The target is an ABC transporter ATPase from Sphingobacteriaceae.

Target sequence, possibly a single domain: MQRIWIYQASRELTDGEATRILAELEKFTSQWRAHGTPLAAKAEVRHRRFVILMVDDTVAPPSGCSIDKSVHLLKEIEQELGISLFDRLQVAYRDAGVIKAVPQQEFEQLIRVGKVTGDTVVFNNLVASYPELATHWEVPLRESWHARVFLAER

Starting nanobody, numbered sequentially along the chain: QVQLVESGGGSVQPGGSLRLSCVVSGYTFNIYYVGWFRQVPGKGLEWVSGIIPESGSTYYADSVKGRFTISQDNAKNTVYLQMNSLKPEDTAMYYCAALDIDFYYKRLKEYWGKGTQVTVSS

All structures and outcomes here are computed, from models scored at the interface, and none is measured.

## Mutant 1: position 59

The first replacement is Y to W at position 59, in CDR2, where the tyrosine rests against target E108. The mutant is superior to the starting design by the score and becomes the incumbent. W59 only grazes target R112 in this model, so the contacts do not explain the gain.

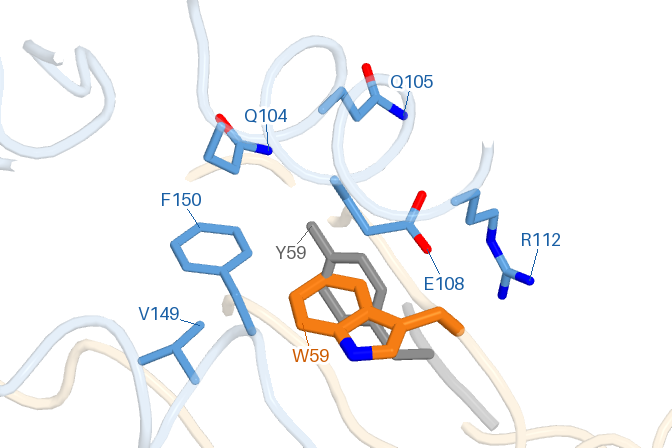
Y to W at position 59, with the old side chain in gray, the new one in orange, and target residues including E108, R112, V149 and F150 in blue. In every panel, a dashed line is a polar contact in that particular model; only those that persist from model to model count as bonds in the text.

## Mutant 2: positions 52 and 57

CDR2 receives I to L at position 52 and S to R at position 57. I52 lies against target Q104 and V149, while S57 hydrogen-bonds to target Q104 and Q105. The pair is expected to reduce affinity greatly and is dropped. The model yields no reliable placement of the binder, so neither replacement can be singled out.

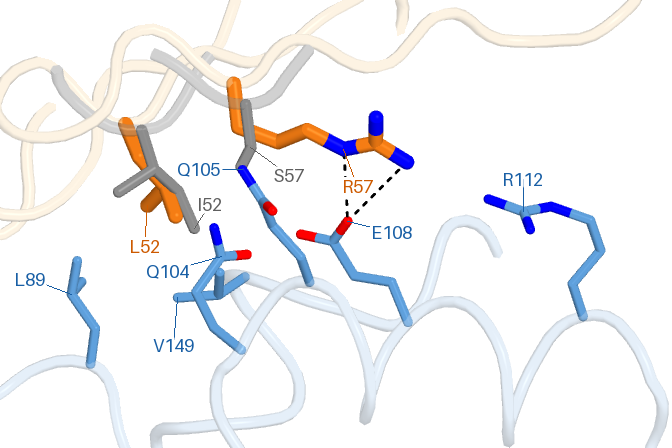
I to L at position 52 and S to R at position 57, with target Q104, Q105, E108 and V149.

## Mutant 3: positions 57 and 104

This mutant combines S to A at position 57 with Y to H at position 104, in CDR3. S57 hydrogen-bonds to target Q104 and Q105, and binder Y104 touches target V71 and makes a backbone hydrogen bond to target W5. By the score the mutant is superior, and both replacements carry forward.

A57 gives up the serine's hydrogen bonds but stays against target Q105. H104 keeps the backbone bond and settles against target W5 and I67. Binder Y32 switches its hydrogen bond from target R88 to Q104, and the backbone of binder T58 now bonds to target Q105. The interface may have reseated, though either replacement could be responsible.

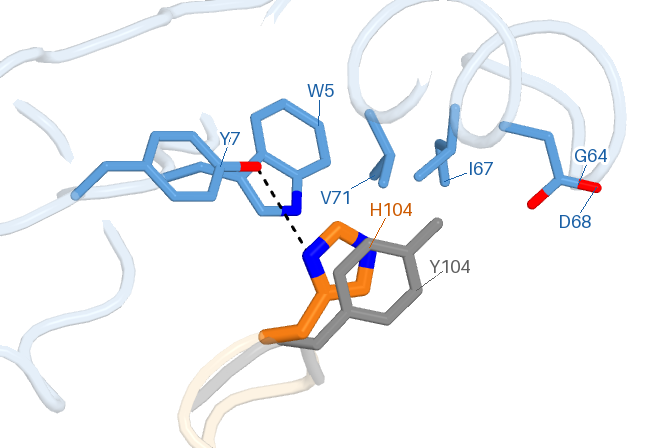
Y to H at position 104, with target W5, Y7, I67 and V71.

## Mutant 4: position 59

W to Y at position 59 restores the starting residue. In the incumbent, W59 lies across target E108, V149 and F150. The reversion is far inferior by the score, so tryptophan stays. Tyrosine reaches only E108, and the bond from binder T58 to target Q105 disappears. The larger indole ring probably matters because it extends to the hydrophobic V149 and F150.

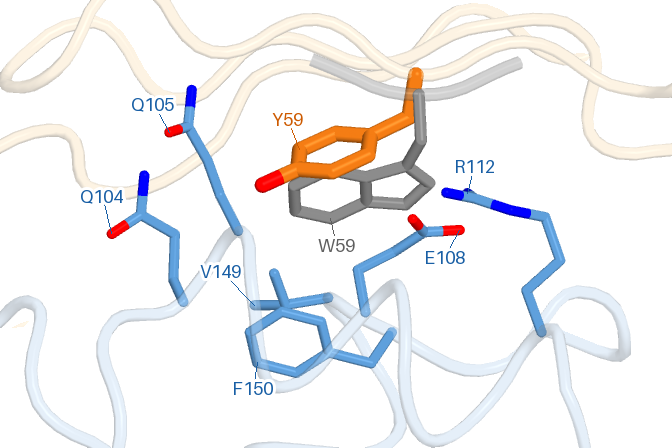
W to Y at position 59, with target E108, V149 and F150.

## Mutant 5: position 57

A to Q at position 57 lengthens a side chain that touches target Q105. This is expected to reduce affinity, and alanine is retained. Q57 contacts both target Q104 and Q105, but the hydrogen bonds they receive from binder Y32 and T58 are lost. A small residue here may let its neighbours approach those glutamines.

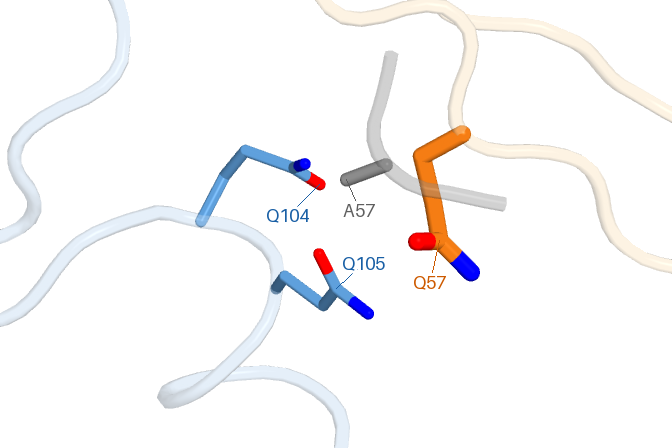
A to Q at position 57, beside target Q104 and Q105.

## Mutant 6: positions 30 and 103

N to W at position 30, in CDR1, accompanies F to Y at position 103, in CDR3. N30 brushes target R88, and F103 sits among target R88, L126 and W145. The result is far inferior by the score and is discarded. W30 gains contact with target R88 and L89, while Y103 loses W145. The added hydroxyl may suit this largely hydrophobic site poorly, but its effect cannot be separated from the tryptophan's.

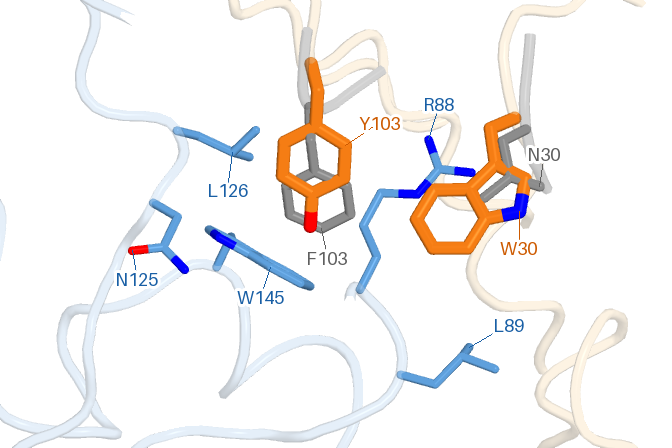
N to W at position 30 and F to Y at position 103, with target R88, L89, L126 and W145.

## Mutant 7: position 52

I to Y at position 52 puts an aromatic ring where isoleucine touches target Q104. A large reduction in affinity is expected, and the incumbent stands. Y52 contacts target Q104, E108 and V149 and hydrogen-bonds to E108. However, binder W59 loses target V149, and binder T58 loses its bond to target Q105. The ring seems to gain its contacts at its neighbours' expense.

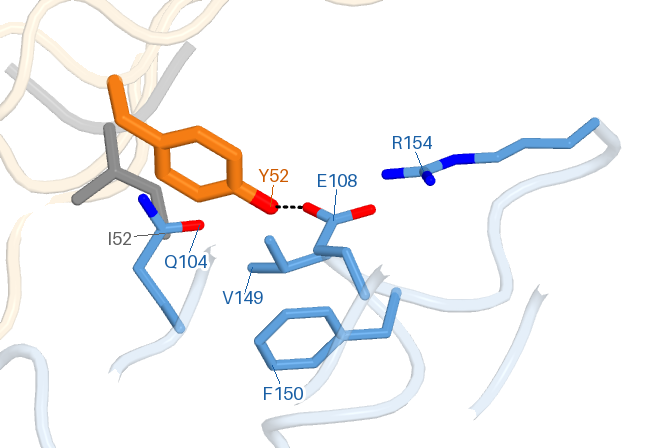
I to Y at position 52, with target Q104, E108, V149 and F150.

## Mutant 8: positions 101 and 106

CDR3 takes I to V at position 101 and K to R at position 106. I101 touches target L126 and W145, while K106 runs along target L126, V127 and A128 and bonds to the backbone of N125. The score is essentially unchanged, and neither is adopted. V101 keeps the same partners and adds a backbone bond to target R88. R106 retains only A128, bonding instead to the backbone of target I4, near the like-charged target R3. Gains and losses may cancel.

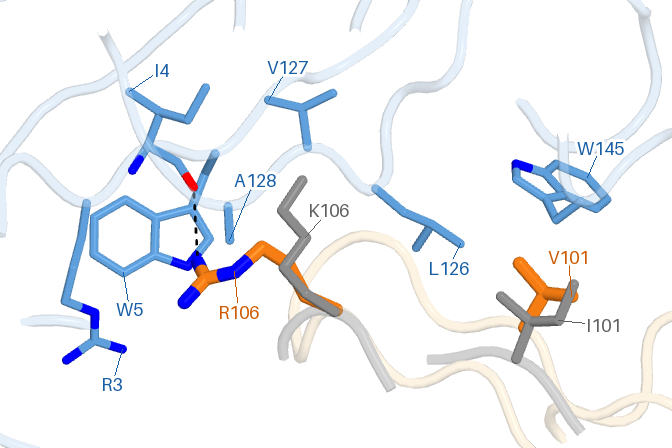
I to V at position 101 and K to R at position 106, with target R3, I4, L126, A128 and W145.

## Mutant 9: position 58

T to L at position 58 alters a CDR2 residue that meets the target through a backbone hydrogen bond to Q105. The replacement is expected to enhance affinity, making this the new incumbent. L58 keeps that bond, binder A57 gains contact with target Q104, and binder F37 loses target A152. The leucine side chain has no evident target partner, so the benefit may be indirect, perhaps through the way CDR2 sits.

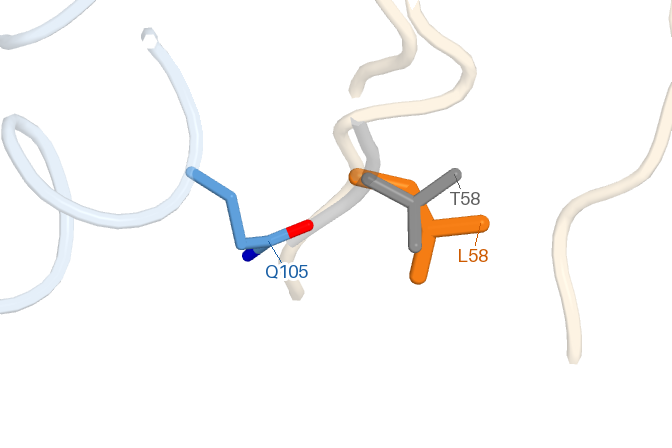
T to L at position 58, beside target Q105.

## Mutant 10: position 108

L to Q at position 108 places a polar side chain in CDR3, where leucine touches target L126 and W145. Expected affinity is about the same, and leucine stays. Binder Q108 keeps both partners. Binder E110 gains a salt bridge to target R148 as binder L99 loses contact with that arginine, possibly an even trade.

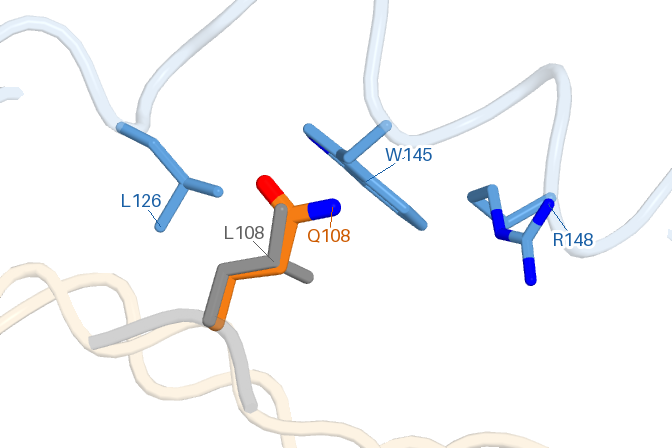
L to Q at position 108, with target L126, W145 and R148.

## Mutant 11: position 33

In CDR1, Y to R at position 33 replaces a ring that rests on target V149. The mutant is far inferior by the score and is set aside. R33 makes only glancing contact with target R148, and binder W47 and A57 lose target E153 and Q104, respectively. Losing the aromatic cover on V149 is a likely cause, and a positive charge near R148 may add to it.

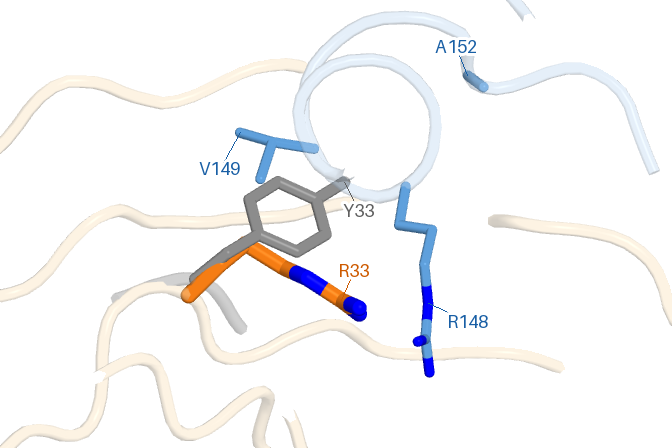
Y to R at position 33, with target R148, V149 and A152.

## Mutant 12: position 99

L to V at position 99 shortens a CDR3 side chain that leans on target R148. By the score this is inferior, so L99 remains. Valine makes no consistent target contact, although binder L108 picks up R148. Binder F103 also loses target N125, and binder K106 loses its bond to the backbone of target V127. Valine is probably too short and may shift the loop.

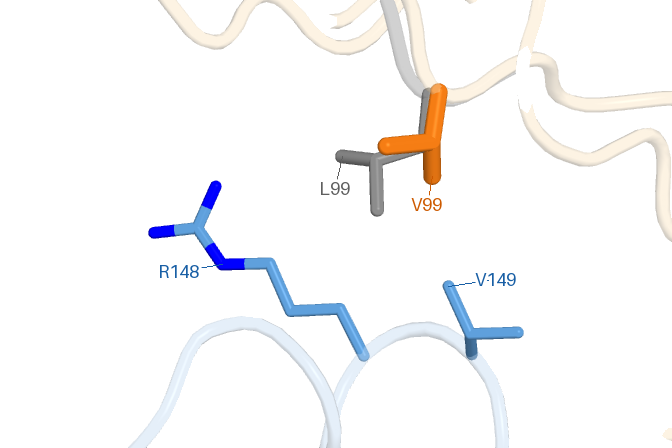
L to V at position 99, with target R148 and V149.

## Mutant 13: positions 52 and 104

I to L at position 52 is paired with H to Y at position 104. I52 now touches target Q104, V149 and F150, and binder H104 lies against target W5 and hydrogen-bonds to target Y7. Together they are expected to reduce affinity sharply, and neither is kept.

L52 reaches only target Q104, while binder Y104 merely skims target R3, W5, Y7 and F86. Both sites loosen, so the cost may be shared. Leucine at 52 also appears in mutant 2, which suggests that isoleucine's branching fits better, without isolating it.

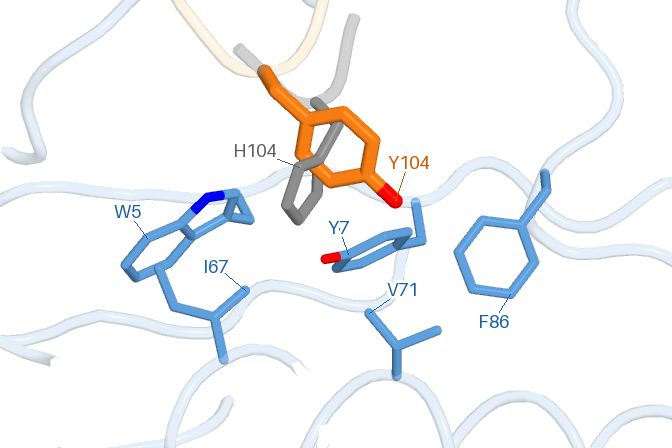
H to Y at position 104, with target W5, Y7 and F86.

## Mutant 14: positions 57 and 103

Here A to S at position 57 joins F to Y at position 103. A57 touches target Q104 and Q105, and F103 nestles among target R88, N125, L126 and W145. The combination is far inferior by the score, leaving the incumbent in place. S57 hydrogen-bonds to both glutamines, but binder Y32 and L58 lose their bonds to them, and Y103 again lacks contact with W145. Both patterns echo earlier losses, and either could explain this one.

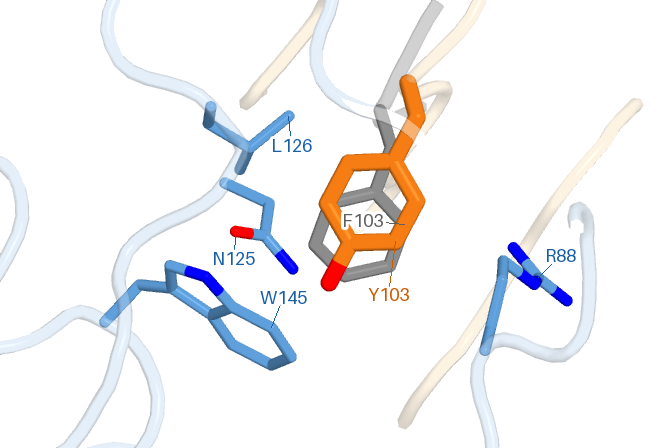
F to Y at position 103, with target R88, N125, L126 and W145.

## Mutant 15: position 103

F to V at position 103 removes the ring that touches target R88, N125, L126 and W145. Reduced affinity is expected, and phenylalanine is kept. V103 reaches only N125 and L126, and binder K106 leaves target V127 and A128 to bond with the backbone of target I4. As a lone replacement, this supports a role for F103 itself, plausibly through the W145 contact that valine and tyrosine both lose.

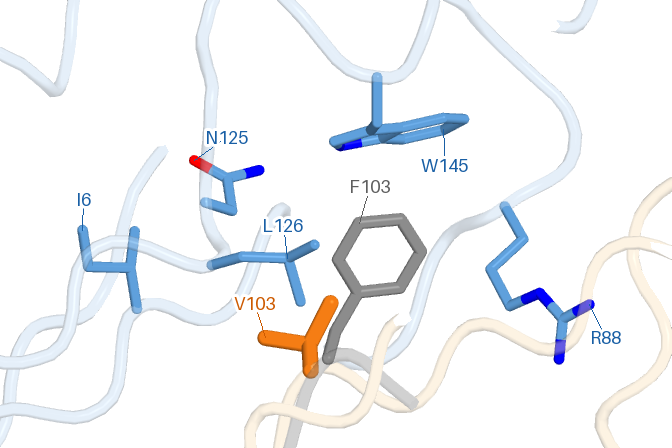
F to V at position 103, with target R88, N125, L126 and W145.

## Mutant 16: positions 30 and 108

N to M at position 30 comes with L to Q at position 108. N30 lightly touches target R88, and binder L108 contacts target L126 and W145. The mutant is about level with the incumbent by the score and is not adopted. M30 lies against R88, Q108 keeps the leucine's partners, and binder E110 again takes over target R148 from binder L99. Since Q108 alone makes little difference, the methionine's contact probably adds little too.

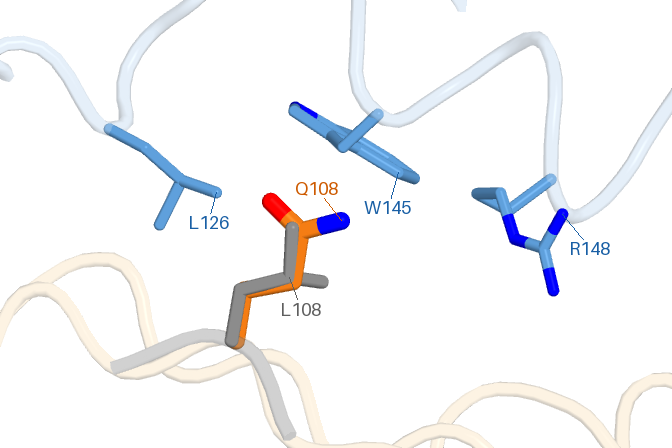
L to Q at position 108, with target L126, W145 and R148.

## Mutant 17: position 33

Y to K at position 33 puts a flexible, charged chain in place of the ring on target V149. This is expected to reduce affinity greatly, and Y33 stays. K33 still touches V149 and bonds to its backbone, but binder I52, A57 and L58 lose contacts with target F150, Q104 and Q105, respectively. Taken with the arginine result, this suggests that touching V149 is not enough: the ring may help seat CDR2, or positive charge may be unwelcome here.

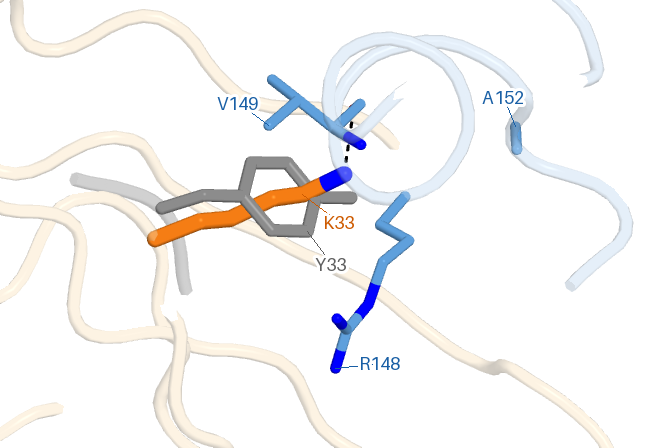
Y to K at position 33, with target R148, V149 and A152.

## The final design

The best design overall is mutant 9, which is far superior to the start by the score. It carries S to A at position 57, T to L at position 58, Y to W at position 59 and Y to H at position 104.

Final sequence: QVQLVESGGGSVQPGGSLRLSCVVSGYTFNIYYVGWFRQVPGKGLEWVSGIIPESGALWYADSVKGRFTISQDNAKNTVYLQMNSLKPEDTAMYYCAALDIDFHYKRLKEYWGKGTQVTVSS

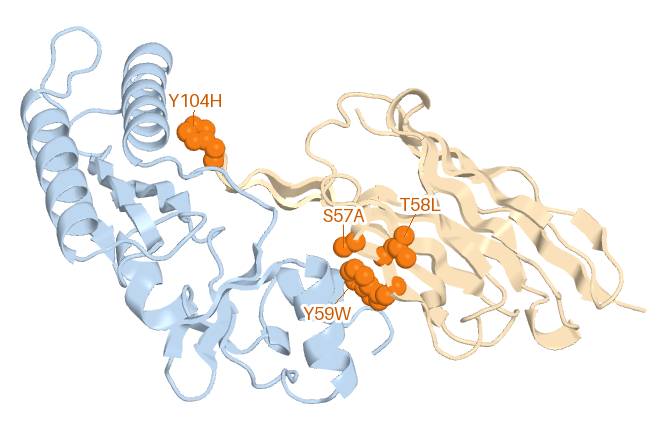
The whole final complex, with the target in pale blue, the binder in pale orange and the side chains that differ from the start as orange spheres.

## What this target wants

Around target V149 and F150, the predictions favor closely fitted hydrophobic and aromatic side chains: binder Y33, I52 and W59. Beside target Q104 and Q105, they favor a small alanine at binder position 57 and leucine at 58, with the hydrogen bonds from binder Y32 and the backbone of 58 intact.

In CDR3, they favor phenylalanine at 103 against target L126 and W145, and leucine's reach at 99 toward target R148. Histidine at 104 fits beside target W5 and Y7, though it is never tested alone. Binder positions 30, 101, 106 and 108 appear more tolerant, with M30, Q108 and the V101 and R106 pair making little difference.

The predictions disfavor positive charge at binder position 33, tyrosine at 52 or 59, glutamine at 57, and valine at 99 or 103. Leucine at 52, serine or arginine at 57, tryptophan at 30 and tyrosine at 103 are suspect, but only on the evidence of paired replacements. Added contacts or hydrogen bonds tend not to improve predicted affinity when they cost neighbouring residues their own.